# Mutating an antibody Fv against a UspA domain-containing protein

Target, a UspA domain-containing protein from Alphaproteobacteria: MNKELNFLVVLDDSEEMFKALKYAALRSVRTNGRVAILYTFDTLDFSHWKAVEDIAEAESRDEAESKIEKYENFVLKFTDRKPKKFIMKGDRIECIIDFLNSNKFISNFVLAASSSNTGPGQLITSFTGKHRSKIKVPITIIPSDLSEEEIDNLS

Starting Fv, with the heavy chain (HC) and light chain (LC) each numbered sequentially: VH: QVQLVESGGVVVQPGGSLRLSCAASGFTFSKNAMHWVRQAPGKGLEWVSLISDDGRKKHYSDSVKGRFTISRDNSKNSLYLQMNSLRTEDTALYYCAKQNPFILGQGILDAWGQGTLVTVSS VL: QSVLTQPPSASGTPGQRVTISCSGSSADVGDRPVNWYQHLPGTAPKLLIYSNDERASGVPDRFSGSKSGTSASLAISGLQSEDEADYYCAARDRIGRVVFGGGTKLTVL

Computed backbone of the complex, before any changes:
Amino acid sequence: MNKELNFLVVLDDSEEMFKALKYAALRSVRTNGRVAILYTFDTLDFSHWKAVEDIAEAESRDEAESKIEKYENFVLKFTDRKPKKFIMKGDRIECIIDFLNSNKFISNFVLAASSSNTGPGQLITSFTGKHRSKIKVPITIIPSDLSEEEIDNLS
Amino acid sequence: QVQLVESGGVVVQPGGSLRLSCAASGFTFSKNAMHWVRQAPGKGLEWVSLISDDGRKKHYSDSVKGRFTISRDNSKNSLYLQMNSLRTEDTALYYCAKQNPFILGQGILDAWGQGTLVTVSS
Amino acid sequence: QSVLTQPPSASGTPGQRVTISCSGSSADVGDRPVNWYQHLPGTAPKLLIYSNDERASGVPDRFSGSKSGTSASLAISGLQSEDEADYYCAARDRIGRVVFGGGTKLTVL
């Protein structure tokens, strides 16, 4: 298979997200593609950022880059190709829809199931339910209880 | 397909005023910061101004601050540059440019118009 | 004020590799990610490289970017006659304004 496949992971700081990152990284190697990492912040969450639009965007980008550095380093354990890094402002679901519809180079949207007993997580619920028809990219859902070895075997 | 079409460039006298327009299509205009960039004859690109997606934040180069005003109308997918107190050094081809909305904070200008020529001459 | 410095000209023959440098002050724009634009006179400028080293959509892989400290570089391998153009680096300063380098006219001999 000669087509490059690129795998999107949306960052949410959960432990389960590292399983999605590992899966995406290993799949990207086998398909000569890259991981894409999307970080989003809501305009209502100003306490974690010095500024959104009203203060220097370059400083906000630098802070976001620092926060995602550990995820980039994790991906690089499994691939020689650095991930593409994206940062958007706005509602998380709307950002993902806009991103995927405008960035056709993404081949697969990888999500990790929450280990919480309150459900699989907001993104999975939204994109298998209410928003299921708004993106044109396959979704891969990584179970929360997969071991590292099991991810290796499935990738 | 993203398209940006500038208009309004004409010959004007020093001290005069002129308003440039840029019509946008092929993307969600209201979610994109917009810029004006100019190129004087025989010179390089010079950034002029930016306006945020909601119109609340504006920045200007020192060479135009106080004389030029950037604005937008998101209901009309239109960007504007009001130029007052024009000087001969404002003679340039003026480009409208779209900022990439997926990599916040880098000022990536991922689509450009063909420009509209402003000539300030007596 | 923020400044990005480029050589005013560069040249090469078809098939060669050429590089164009871009440097800025470490206290401001020099530490920021660098974007590169190609400008063929009579046409719109075109984004080539963003975030120091990412190629824009549709840009051939013979174009590459890098950055070390406050010095950025655009490299063109396998030089072709259609690469004759003006090349600009750019970065965003601390308060959100964009700074362009002075431009480099590349001549393909």

All structures and effects on binding described here were computed, with each verdict resting on a model's assessment of the predicted interface and none on measurement.

## Trial 1: HC arginine 56 to tyrosine

Changing HC arginine 56 to tyrosine made no real difference to the ranking, so the starting design remained the baseline. Neither side chain held a lasting contact with the target from this CDR-H2 position, which probably explains why a positive charge could be traded for an aromatic ring.

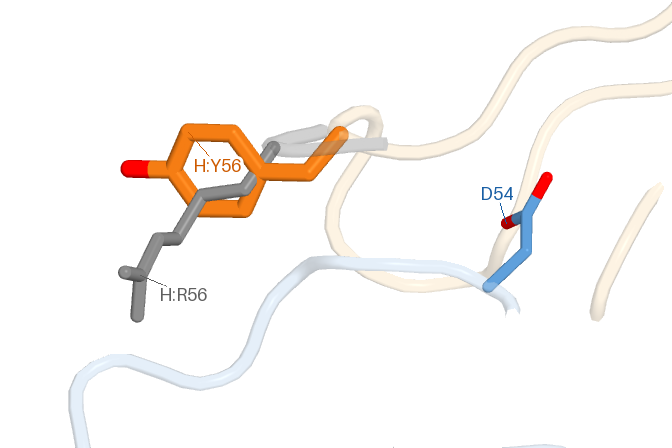
HC arginine 56 to tyrosine with target Asp54, showing the old side chain in gray, the new one in orange and the target in blue. In every panel, a dashed line is a polar contact in that particular model; the text follows the consensus of the predictions, so the two can differ.

## Trial 2: HC leucine 104 to isoleucine

With HC leucine 104 mutated to isoleucine, the design ranked level with the baseline, which stayed in place. In CDR-H3, HC Leu104 lay against target Phe41 and Ile87 and formed a backbone-to-backbone hydrogen bond with Ile87. Isoleucine kept both interactions with Ile87 but exchanged Phe41 for Met88. These target residues sit on strands, and their nonpolar side chains apparently suited either isomer equally well.

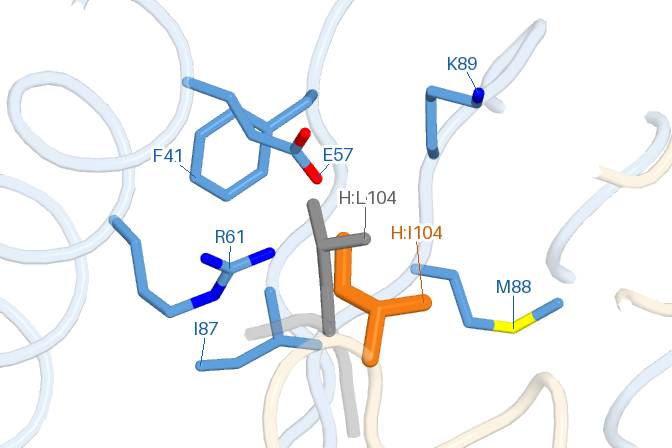
HC leucine 104 to isoleucine among target Phe41, Ile87, Met88 and their neighbors.

## Trial 3: HC lysine 57 to asparagine and isoleucine 103 to tyrosine

Mutating HC lysine 57 to asparagine and HC isoleucine 103 to tyrosine was expected to hurt greatly, and the pair was dropped. In CDR-H2, HC Lys57 had rested against target Glu53, and asparagine kept that contact while adding a hydrogen bond. In CDR-H3, tyrosine met target Phe86 just as isoleucine had. HC His59 even gained a hydrogen bond to target Asp54.

The contacts did not explain so large a fall. Removing a positive charge beside an acidic helix could have mattered, as could the bulk of the new ring, but neither mutation was tested alone.

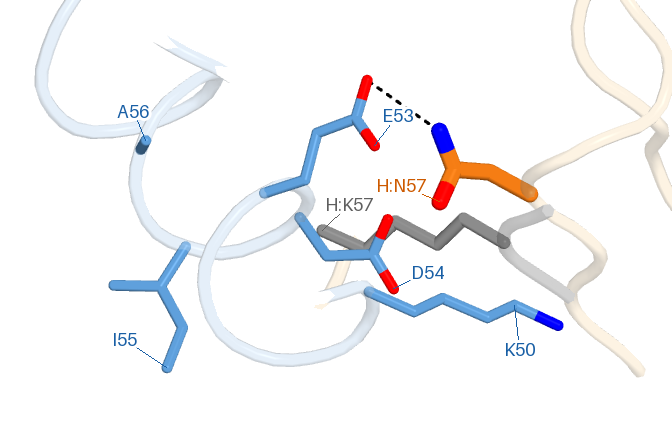
HC lysine 57 to asparagine near target Glu53 and Asp54.

## Trial 4: HC phenylalanine 102 to tyrosine and glycine 105 to serine

The combination of HC phenylalanine 102 to tyrosine and HC glycine 105 to serine ranked worse and was not kept. HC Phe102 in CDR-H3 nestled against target Met88, Phe99 and Ser102, with its backbone hydrogen-bonded to that of Ile87. Tyrosine preserved all this and added hydrogen bonds to target Asp98 and Ser102. HC Ser105 only grazed target Arg61, Glu65 and Ile87, where glycine had grazed Arg61.

Meanwhile, HC Lys31 lost its salt bridge to target Asp98, and HC Lys57 came near the like charge of target Arg61. The new hydroxyl may have competed for Asp98, or the loop may have needed glycine's conformational freedom.

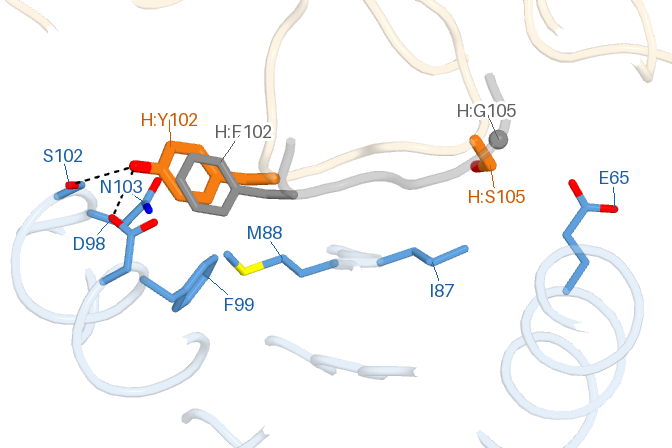
HC phenylalanine 102 to tyrosine and glycine 105 to serine, with target Glu65, Ile87, Met88, Asp98, Phe99 and Ser102.

## Trial 5: HC lysine 31 to leucine and aspartate 53 to glycine

Together, HC lysine 31 to leucine and HC aspartate 53 to glycine were expected to hurt, leaving the baseline unchanged. HC Lys31 in CDR-H1 had formed a salt bridge with target Asp98, which leucine merely brushed. HC Asp53 in CDR-H2 had paired with target Lys89, and glycine made no stable contact. Losing both charge pairs at once was a plausible cause, though the share of each was unknown.

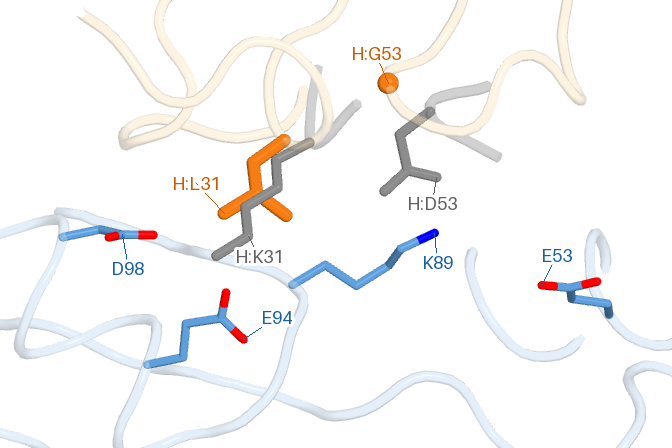
HC lysine 31 to leucine and aspartate 53 to glycine, with target Lys89 and Asp98.

## Trial 6: HC glutamine 106 to glutamate

HC glutamine 106 to glutamate ranked better and became the new baseline. Glutamine at this CDR-H3 position had only skimmed Arg61, on a target helix. Glutamate, similar in shape but negatively charged, formed a salt bridge with it, which was the likely source of the gain. The design advanced even though HC Asp53 lost its bridge to target Lys89, suggesting that this pairing was dispensable.

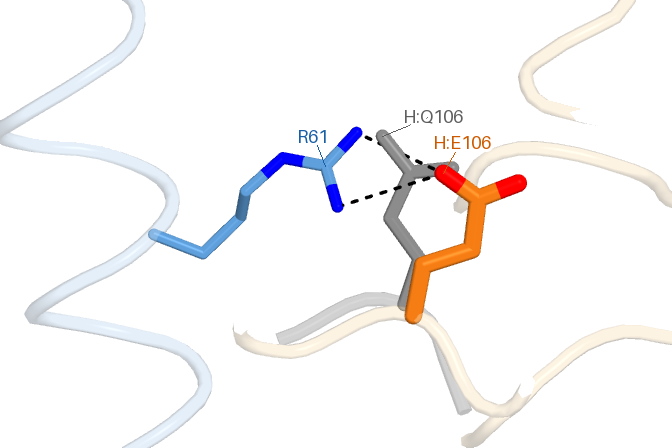
HC glutamine 106 to glutamate beside target Arg61.

## Trial 7: HC glycine 105 to isoleucine and glutamate 106 to aspartate

A design carrying HC glycine 105 to isoleucine and HC glutamate 106 to aspartate ranked worse and was set aside. Isoleucine pressed against target Arg61, Glu65 and Ile87, where glycine had made only glancing contacts. Aspartate kept the negative charge but, being a methylene shorter, apparently could not reach Arg61.

The Fv also shifted on the target. HC Leu104 lost contact with target Glu57 and a hydrogen bond to Arg61, and LC Arg32 lost its salt bridge to target Asp62. New bridges from HC Asp53 to target Lys89 and from HC Arg56 to target Glu53 did not compensate. Added bulk at HC 105 may have displaced the loop, but its effect could not be separated from that of the shorter acid.

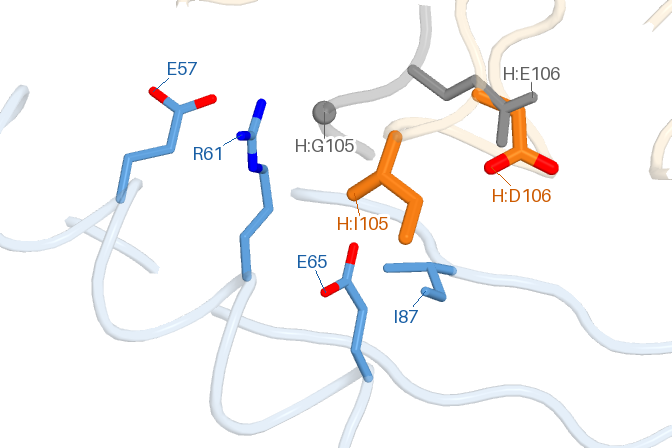
HC glycine 105 to isoleucine and glutamate 106 to aspartate, with target Glu57, Arg61, Glu65 and Ile87.

## Trial 8: HC glutamate 106 to glutamine and LC aspartate 31 to glycine

Returning HC glutamate 106 to glutamine while mutating LC aspartate 31 to glycine was expected to hurt, so the baseline kept its glutamate. The salt bridge to target Arg61 vanished, as did the contacts of HC Leu104 with target Glu57 and Arg61 and the bridge from LC Arg92 to Glu57. LC position 31, in CDR-L1, had no persistent contact in either form. Read alongside trial 6, this pointed to the lost charge at HC 106, although an indirect effect of the glycine remained possible.

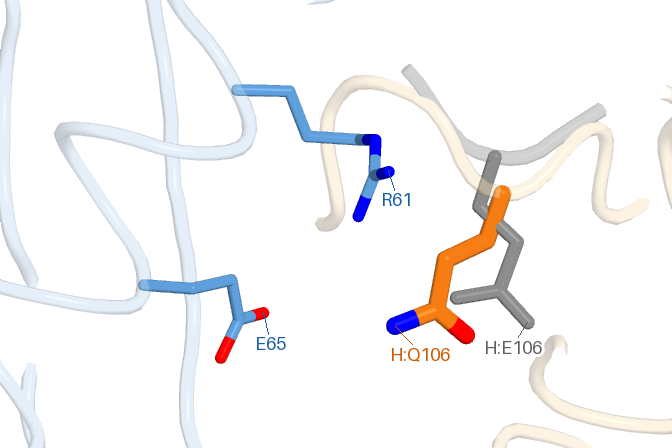
HC glutamate 106 to glutamine near target Arg61 and Glu65.

## Trial 9: HC proline 101 to arginine and LC isoleucine 95 to threonine

HC proline 101 to arginine, made with LC isoleucine 95 to threonine, ranked better, and both mutations entered the baseline. The CDR-H3 proline had only lightly touched target Ile87 and Met88. Arginine's long, positive side chain lay against target Asp98 and formed a salt bridge with it. In CDR-L3, threonine gave up the isoleucine's faint contact with target Asp54. The new bridge was the more obvious explanation, but no variant isolated it.

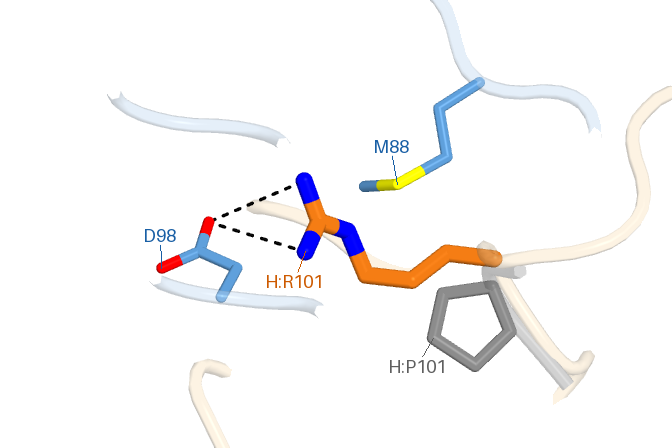
HC proline 101 to arginine, with target Met88 and Asp98.

## Trial 10: HC arginine 56 to lysine

The ranking held steady when HC arginine 56 was changed to lysine, and the baseline retained arginine. Neither residue engaged the target consistently. As with tyrosine in trial 1, the position seemed to contribute little in this pose.

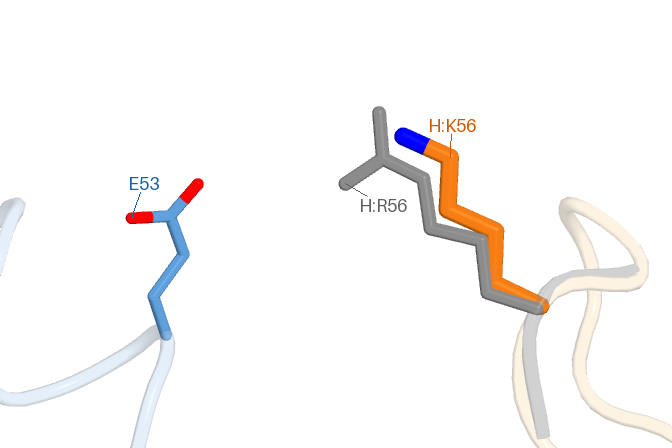
HC arginine 56 to lysine near target Glu53.

## Trial 11: HC lysine 31 to histidine and LC arginine 92 to histidine

HC lysine 31 to histidine and LC arginine 92 to histidine were together expected neither to help nor to hurt, and were not adopted. HC Lys31 had bridged to target Asp98, and LC Arg92 in CDR-L3 to target Glu57. Histidine, shorter and mostly uncharged, only brushed each partner. Unlike in trial 5, losing salt bridges carried no evident cost, perhaps partly because HC Arg101 now also served Asp98.

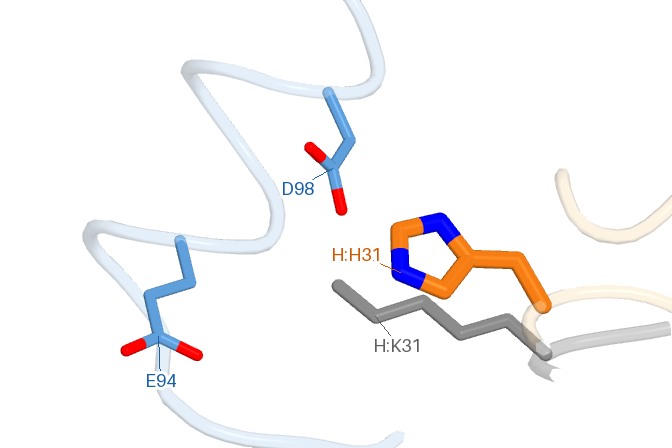
HC lysine 31 to histidine, with target Glu94 and Asp98.

## Trial 12: HC leucine 104 to tyrosine and LC arginine 92 to glutamine

Pairing HC leucine 104 to tyrosine with LC arginine 92 to glutamine was expected to help, and this design became the baseline. Tyrosine retained leucine's contacts with target Phe41, Glu57 and Ile87, including the backbone hydrogen bond, and extended to Ser60 and Lys89. Its broad ring and polar tip plausibly suited a site between strand and helix that mixes nonpolar and polar groups.

LC Gln92 gave up the salt bridge to target Glu57, which gained a hydrogen bond from HC His59. HC Asp53 again paired with target Lys89, while HC Glu106 came close to the like charge of target Glu65.

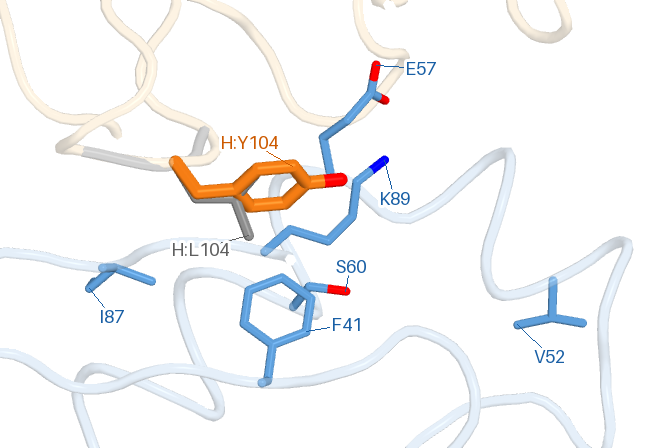
HC leucine 104 to tyrosine among target Phe41, Glu57, Ser60, Ile87 and Lys89.

## Trial 13: LC glutamine 92 to arginine

Reverting LC glutamine 92 to arginine left the ranking essentially unchanged, so glutamine stayed. The salt bridge to target Glu57 returned and HC Tyr104 gained contact with target Arg61, but HC His59 and HC Asp53 lost their links to target Glu57 and Lys89. Since either residue served at LC 92, the gain in trial 12 most likely came from HC Tyr104.

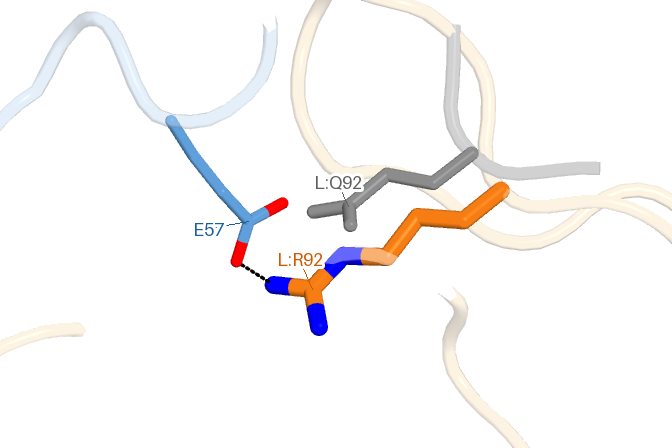
LC glutamine 92 to arginine beside target Glu57.

## Trial 14: HC tyrosine 104 to lysine

HC tyrosine 104 to lysine ranked worse, and tyrosine was retained. Lysine kept the backbone hydrogen bond to target Ile87 and added a salt bridge to Glu57, but no longer reached Phe41 or Ser60. The links from HC His59 to target Glu57 and from HC Asp53 to target Lys89 also disappeared. A slender, charged chain probably filled the site less well than the ring, and it placed a positive charge near target Lys89.

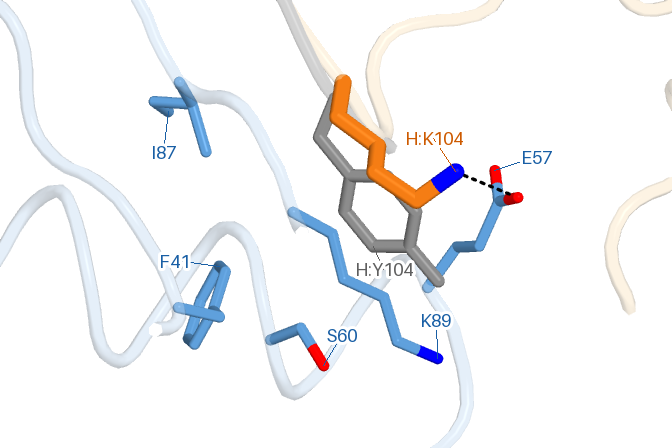
HC tyrosine 104 to lysine among target Phe41, Glu57, Ser60, Ile87 and Lys89.

## The resulting design and the target's preferences

The best design came from trial 12 and ranked far better than the start, with a confidently predicted interface. It carried HC Arg101, Tyr104 and Glu106, along with LC Gln92 and Thr95.

Final sequence: VH: QVQLVESGGVVVQPGGSLRLSCAASGFTFSKNAMHWVRQAPGKGLEWVSLISDDGRKKHYSDSVKGRFTISRDNSKNSLYLQMNSLRTEDTALYYCAKQNRFIYGEGILDAWGQGTLVTVSS VL: QSVLTQPPSASGTPGQRVTISCSGSSADVGDRPVNWYQHLPGTAPKLLIYSNDERASGVPDRFSGSKSGTSASLAISGLQSEDEADYYCAAQDRTGRVVFGGGTKLTVL

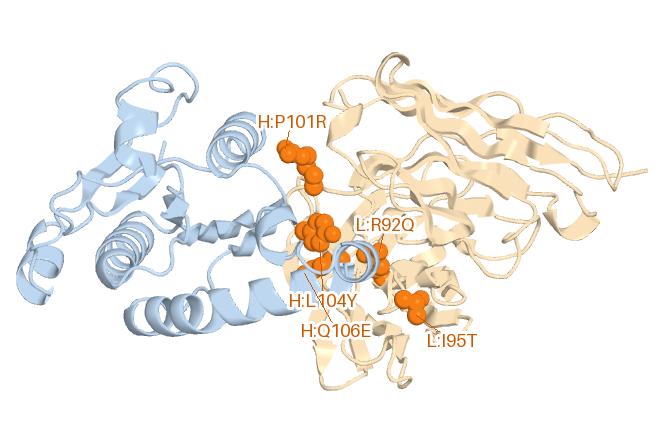
The final complex, with the target in pale blue, the Fv in pale orange and the side chains that differ from the start as orange spheres.

The predictions favored an interface centered on CDR-H3, with the backbones of HC 102 and 104 hydrogen-bonded to target Ile87. Nonpolar side chains covered the surrounding surface, HC Phe102 against target Met88 and Phe99, and HC Ile103 against target Phe86. At HC 104, tyrosine was preferred to leucine or lysine, while isoleucine matched leucine.

Around this core, the predictions favored a glutamate at HC 106, long enough to reach target Arg61, and probably an arginine at HC 101 facing target Asp98. LC Arg32 and Arg94 paired with target Asp62, and LC Asp53 and Glu54 met a basic patch including target Lys82, though these LC positions were never varied. HC 56 and LC 92 tolerated the substitutions tried.

The predictions argued against a neutral or shorter residue at HC 106 and against removing the charges at HC 31 and 53 together. On evidence from paired mutations only, they also discouraged replacing HC Gly105 or Lys57 and putting tyrosine at HC 102 or 103. Extra hydrogen bonds or salt bridges alone did not ensure a better ranking, and the favored designs matched the target's charges while preserving the fit of CDR-H3.